Researcher: This site on the protein translocase subunit SecB mixes oily side chains with charges of both signs, so a binder must cover the former while accommodating the latter.

The target sequence is: MSDNNKTYKLKSLSLIESNFRREAEIDFSIEIENEIDIDIQHTLIANDVIITLQVDLIGKYKRKKLFRFTTKYLGVFEIGNEDILPVEKFVEANGPAIMYPFIREHIAGTSLKAGMKPVLLPPVNFIKLSLDNKAKKALSK

The starting minibinder is: GEEEEIEYLKELLRKLEEGGYIAESVVERMFERLDSNDPERKKIVIDDYLEFAYNMMYFLRINLGIDLEV

This is the structural model for those sequences.
Amino acid sequence: MSDNNKTYKLKSLSLIESNFRREAEIDFSIEIENEIDIDIQHTLIANDVIITLQVDLIGKYKRKKLFRFTTKYLGVFEIGNEDILPVEKFVEANGPAIMYPFIREHIAGTSLKAGMKPVLLPPVNFIKLSLDNKAKKALSK
Amino acid sequence: GEEEEIEYLKELLRKLEEGGYIAESVVERMFERLDSNDPERKKIVIDDYLEFAYNMMYFLRINLGIDLEV
């Protein structure tokens, strides 16, 4: 039975990697600089696209690393009507944007358990991130 | 308050699940997190799950022309 109005559906969302480390002694009165790196990968399996969203977050002060998070989420999406929204466009922005709040929640929760102020990830423009990654890859062989 | 915010969020999530945009099992796990007795974690979960729901609603409206009523 064909469904011309079929939309993308989030079937499953799983935390598949969570690594956290901090210095035992941190001066919480200082202004810590957060360095963020985001990696997006995907795989097509049958009628699904699997998106892996990874965030690396390093808290630094004067070049000293005070804490680090590495967090990876796996989202399984049933592919919708590709004539309306091709899967290639979905994985570049829409899927990651749907998944990102879950990573933010995890990092904030972990930082609270670690006796820190909640570390809150900033908003991300995944369209711009995708364009920047493509330009960087084209320059580096 | 918080209780009203949680009920509003659950309604958003139910609408998303009824429309077929989120699997029931995903919504069930989100409800479990929202019903937690840990008050510090609960506030974080509410805020982030509201953002998730709004991102889903925005995606549906802008990219697919679908408006959900809440």

Modeller: The structures are computed rather than measured, so every effect on binding is a prediction. Helices 2 and 3 of the binder, with a loop before them, form the contact surface.

Researcher: Give a verdict on lysine in place of the binder's Tyr21 and glutamine in place of Arg29: tighter, looser or the same?

Modeller: About the same, as predicted. Lys21 still touches target Thr7 and hydrogen-bonds to Leu10, backbone to backbone, which needs no ring. Gln29 gives up a hydrogen bond to the target's Leu13 backbone at little apparent cost. Neither mutation is kept.

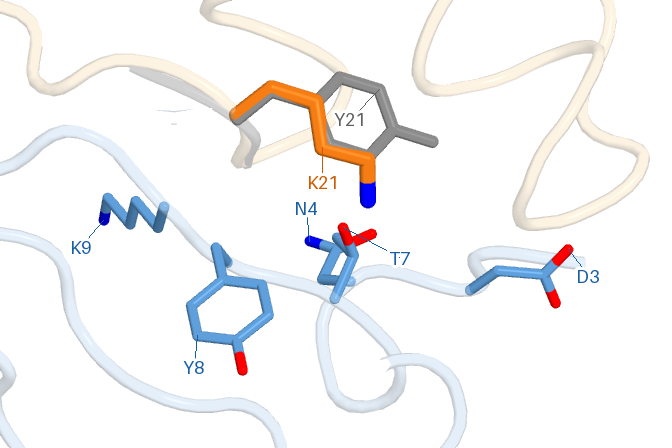
Lysine in place of Tyr21 near target Thr7, Tyr8 and Lys9, with the old side chain gray, the new orange and the target blue. Here and below, any dashes link polar atoms that lie close in one sampled model; the text counts only contacts that most of the models share.

Researcher: What does leucine in place of Val26, with asparagine in place of Asp48, do to binding?

Modeller: It greatly strengthens predicted binding, making this candidate the current lead. Position 26 moves from target Ser12 to the oilier Leu10. Asp48 formed a salt bridge with target Arg104 but also lay against negative Glu105. Neutral Asn48 hydrogen-bonds to Arg104 and contacts Pro101 and Glu105, plausibly avoiding repulsion. Either mutation could be responsible.

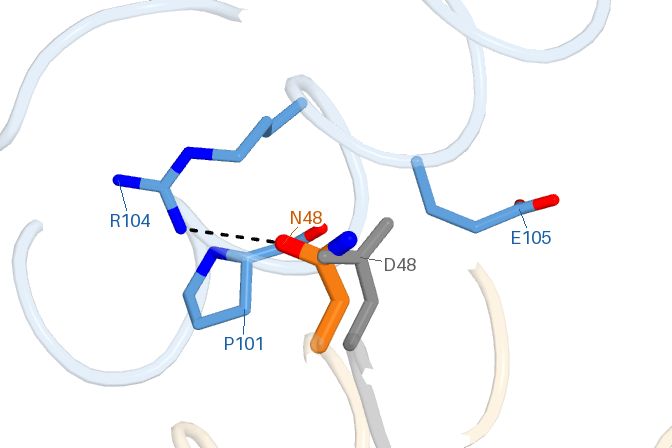
Asparagine in place of Asp48, with target Pro101, Arg104 and Glu105.

Researcher: Should I expect phenylalanine in place of Glu40 and tyrosine in place of Ile66 to boost binding?

Modeller: No, expect a steep decline. Glu40 rested against target Leu112, which Phe40 only grazes. Ile66 hardly reached target Thr7, while Tyr66 hydrogen-bonds to Asn5. These small shifts don't explain the size of the loss.

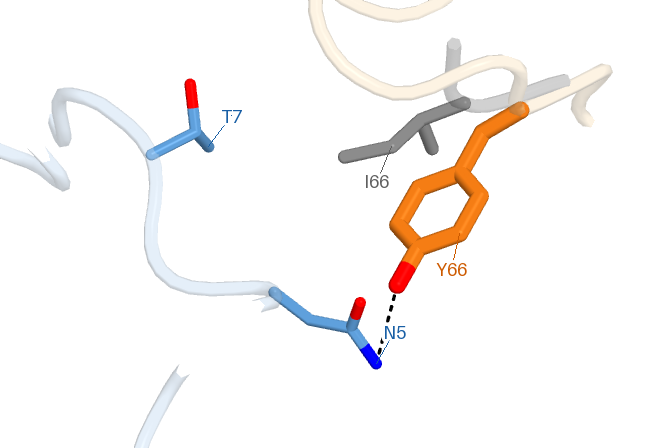
Tyrosine in place of Ile66, with target Asn5 and Thr7.

Researcher: Your verdict on asparagine in place of Met30 and methionine in place of Phe52?

Modeller: Far looser in the prediction, with no reliable binding arrangement. Met30 covered target Phe102, and Phe52 sat among Leu10, Ile98, Pro101 and Phe102. Introducing a polar group and removing a rigid ring may both undermine this hydrophobic patch.

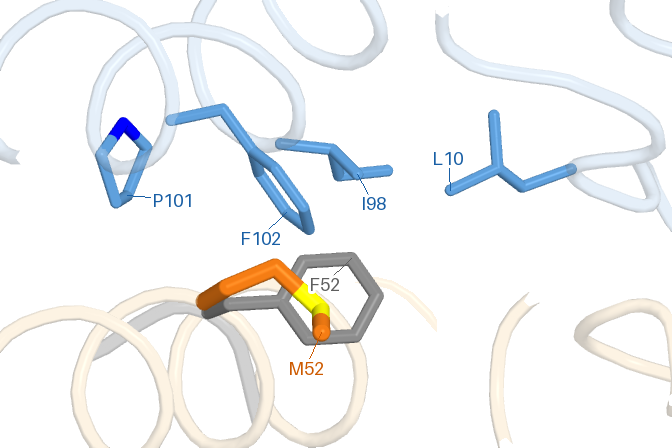
Methionine in place of Phe52, with target Leu10, Ile98, Pro101 and Phe102.

Researcher: What does glutamate in place of Asp47 do?

Modeller: Nothing notable; predicted binding holds steady. Both side chains are negative and neither makes lasting contact with the target. The current lead stands.

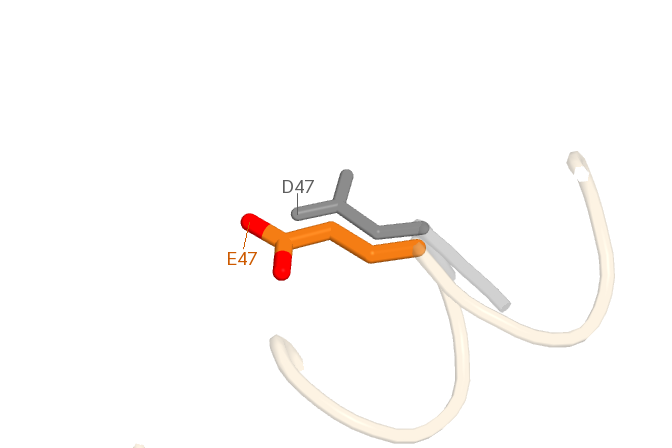
Glutamate in place of Asp47, with no target residue close enough to draw.

Researcher: Should I expect a boost from phenylalanine in place of Ile22 and leucine in place of Val45?

Modeller: No, a large drop is predicted, and the complex is too uncertain to read. Ile22 brushed target Lys9 and Leu10, and Val45 lay against Glu105. One or both larger side chains may fit poorly.

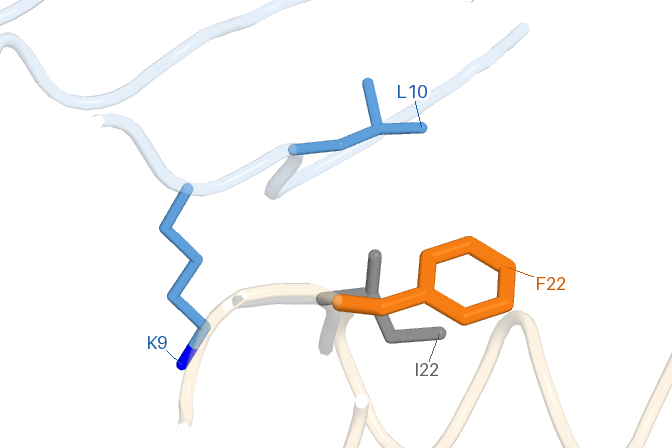
Phenylalanine in place of Ile22, with target Lys9 and Leu10.

Researcher: Tighter or looser with isoleucine in place of Arg33 and glutamine in place of Phe59?

Modeller: Much looser, by prediction, with no dependable placement of the binder. Arg33 paired with target Glu105, and Phe59 nestled among Tyr8, Leu85, Phe90 and Asn94. The candidate removes both a complementary charge and a hydrophobic ring, so the blame can't be divided.

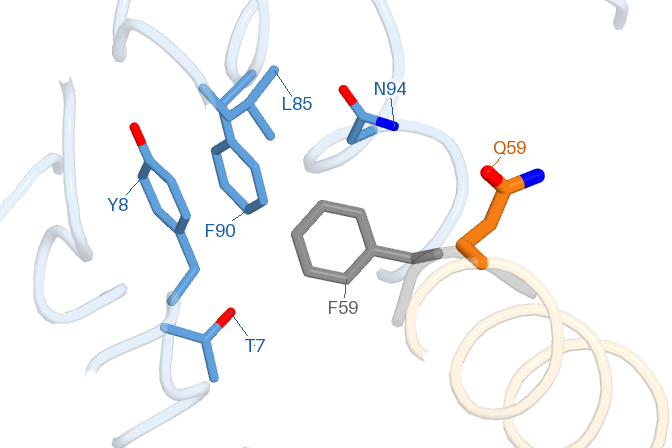
Glutamine in place of Phe59, overlaid on the earlier design's pose, with target Thr7, Tyr8, Leu85, Phe90 and Asn94.

Researcher: What does alanine in place of Val45 do?

Modeller: It sharply weakens predicted binding. Alanine scarcely reaches target Glu105, which valine contacted. The binder's Tyr49 picks up that contact, but its Arg41 and Ile44 lose target Gly109 and Leu112, respectively. A lone methyl seems too small to support this stretch of helix 3 against the target.

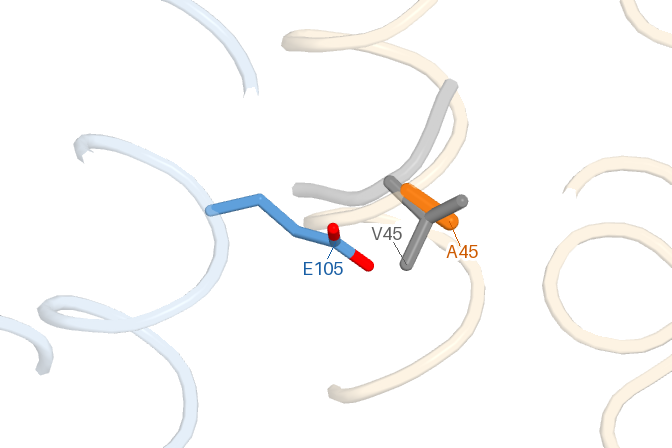
Alanine in place of Val45, with target Glu105.

Researcher: Should glutamate in place of Ala23 and isoleucine in place of Phe59 boost binding?

Modeller: No, expect little change. Glu23 keeps the backbone hydrogen bond to target Leu10 and adds a salt bridge with Lys9. Ile59 retains target Asn94 but trades Tyr8, Leu85 and Phe90 for Thr7 and Ile98. Gains and losses may cancel, and neither mutation is adopted here.

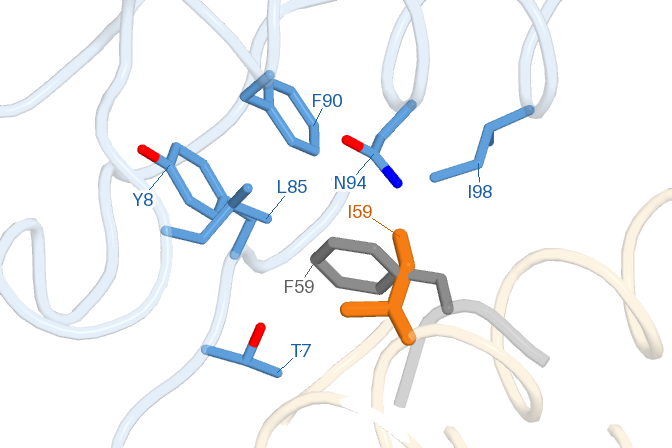
Isoleucine in place of Phe59, with target Thr7, Tyr8, Leu85, Phe90, Asn94 and Ile98.

Researcher: And your verdict on glutamate in place of Ala23 with phenylalanine in place of Glu51?

Modeller: Predicted to be tighter, and this becomes the current lead. Glu23 again pairs with target Lys9, which alanine couldn't do. Phe51 sacrifices a salt bridge with target Arg104 but lies against that residue, Pro101 and now Tyr100, surfaces that suit an aromatic ring. Neither mutation appears alone, so the credit stays with the pair.

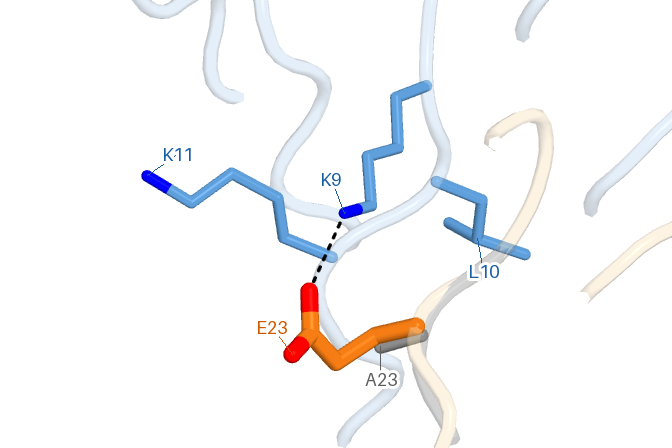
Glutamate in place of Ala23, with target Lys9, Leu10 and Lys11.

Researcher: What does lysine in place of Val45 do?

Modeller: Predicted binding barely moves, so valine stays. Lysine preserves the packing on target Glu105 that alanine largely lost, and adds a salt bridge. However, the binder's Arg41 loses its own bridge to Glu105, suggesting that one ion pair merely replaces another.

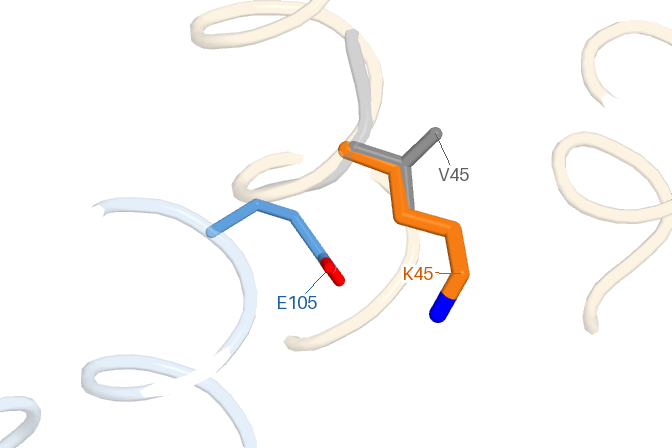
Lysine in place of Val45, with target Glu105.

Researcher: Should I expect a boost from leucine in place of Asn48 and serine in place of Asn55?

Modeller: No, expect a major decline, with no trustworthy complex. Asn48 hydrogen-bonded to target Arg104, and Asn55 to the Ala97 backbone. Leucine's side chain cannot form such bonds, and serine may be too short.

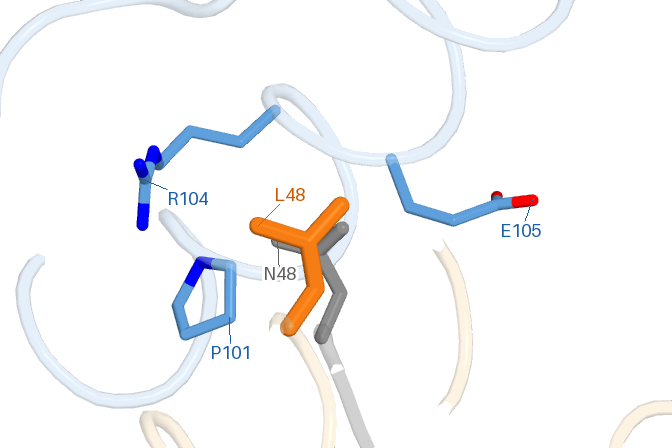
Leucine in place of Asn48, with target Pro101, Arg104 and Glu105.

Researcher: Your verdict on leucine in place of Asn48 with glutamine in place of Phe51?

Modeller: Far looser, as modelled. Leu48 still touches target Arg104 and Glu105 but loses the hydrogen bond. Gln51 makes its own bond to Arg104, yet gives up packing against it and Tyr100. The new bond apparently cannot compensate for the combined losses.

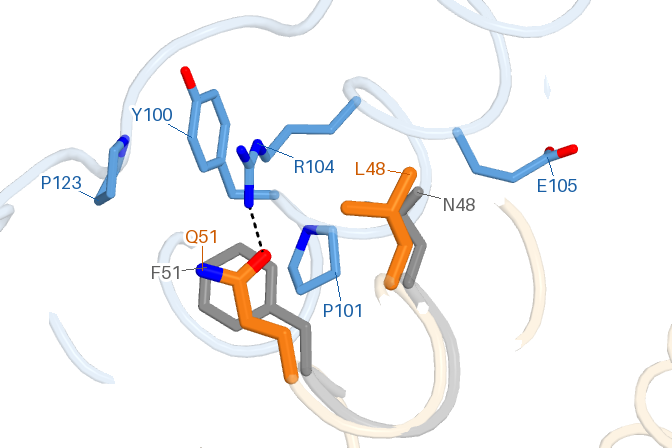
Leucine in place of Asn48 and glutamine in place of Phe51, with target Tyr100, Pro101, Arg104, Glu105 and Pro123.

Researcher: What does phenylalanine in place of Leu64 do?

Modeller: It strengthens predicted binding and joins the current lead. Leucine touched only target Thr7, whereas the ring also reaches Lys6, Tyr8, Ile84 and Leu85. The binder's Leu60 and Asn63 gain contacts with target Thr7 and Leu85, respectively. The broader side chain probably fills space between these target loops.

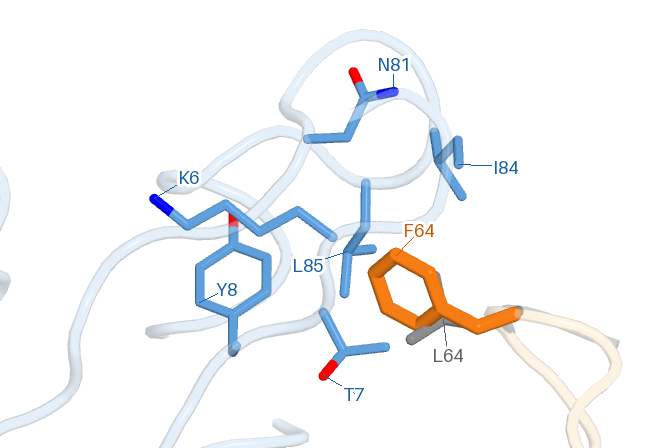
Phenylalanine in place of Leu64, with target Lys6, Thr7, Tyr8, Asn81, Ile84 and Leu85.

Researcher: Should asparagine in place of Phe51 and leucine in place of Met56 boost binding?

Modeller: No, expect a large decline. Leu56 contacts target Ile98 as methionine did, but Asn51 keeps only Pro101, losing Tyr100 and Arg104. The binder's Asn48 also loses its hydrogen bond to Arg104. That points toward the missing ring, though Leu56 may contribute.

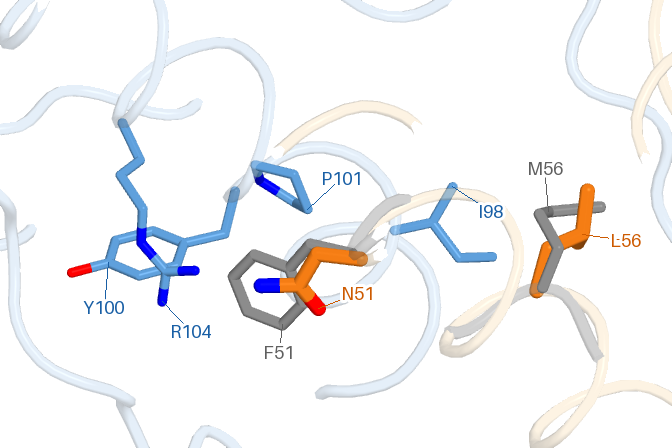
Asparagine in place of Phe51 and leucine in place of Met56, with target Ile98, Tyr100, Pro101 and Arg104.

Researcher: Tighter or looser with lysine in place of Ile44 and tyrosine in place of Phe52?

Modeller: Much looser in the prediction, without a credible bound position. Ile44 lay against target Glu105 and Ala108, and Phe52 occupied the patch around Ile98 and Phe102. Burying either a charge or a hydroxyl could be costly.

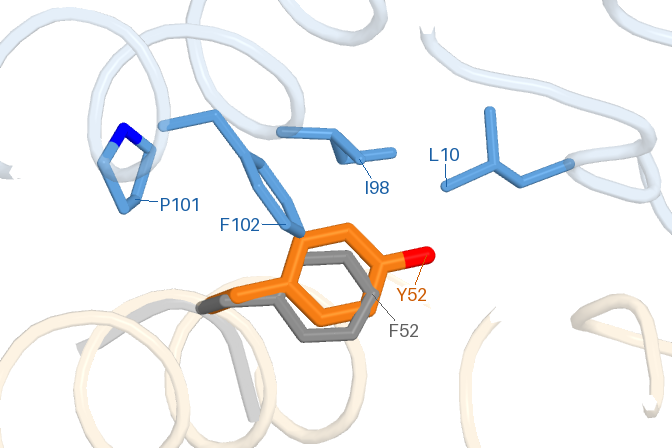
Tyrosine in place of Phe52, overlaid on the earlier design's pose, with target Leu10, Ile98, Pro101 and Phe102.

Researcher: Which design comes out best?

Modeller: The one carrying Glu23, Leu26, Asn48, Phe51 and Phe64. It is predicted to bind far better than the start, with a confidently modelled interface.

Its sequence is: GEEEEIEYLKELLRKLEEGGYIEESLVERMFERLDSNDPERKKIVIDNYLFFAYNMMYFLRINFGIDLEV

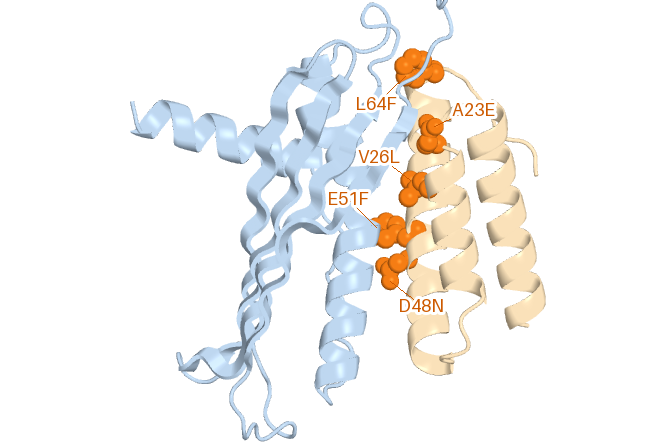
The final complex, with the target pale blue, the binder pale orange and the mutated side chains as orange spheres.

Researcher: So what does this target want from a binder?

Modeller: The predictions favor hydrophobic coverage along helix 3: Phe52 on the target's Ile98 and Phe102 patch, Phe51 beside Tyr100, and Phe59 and Phe64 around Tyr8 and Leu85. The binder's Leu26 and Met30 extend that coverage. Polar groups need suitable partners: binder Glu23 with target Lys9, Arg33 with Glu105, neutral Asn48 with Arg104, and Asn55 with the Ala97 backbone. Binder positions 21 and 23 also hold target Leu10 through their backbones.

The predictions argue against shrinking the binder's Val45 to alanine. More tentatively, since these mutations came in pairs, they disfavor leucine at 48, polar amides at 30, 51 or 59, and replacing Phe52. An extra salt bridge that displaces another offers little predicted gain.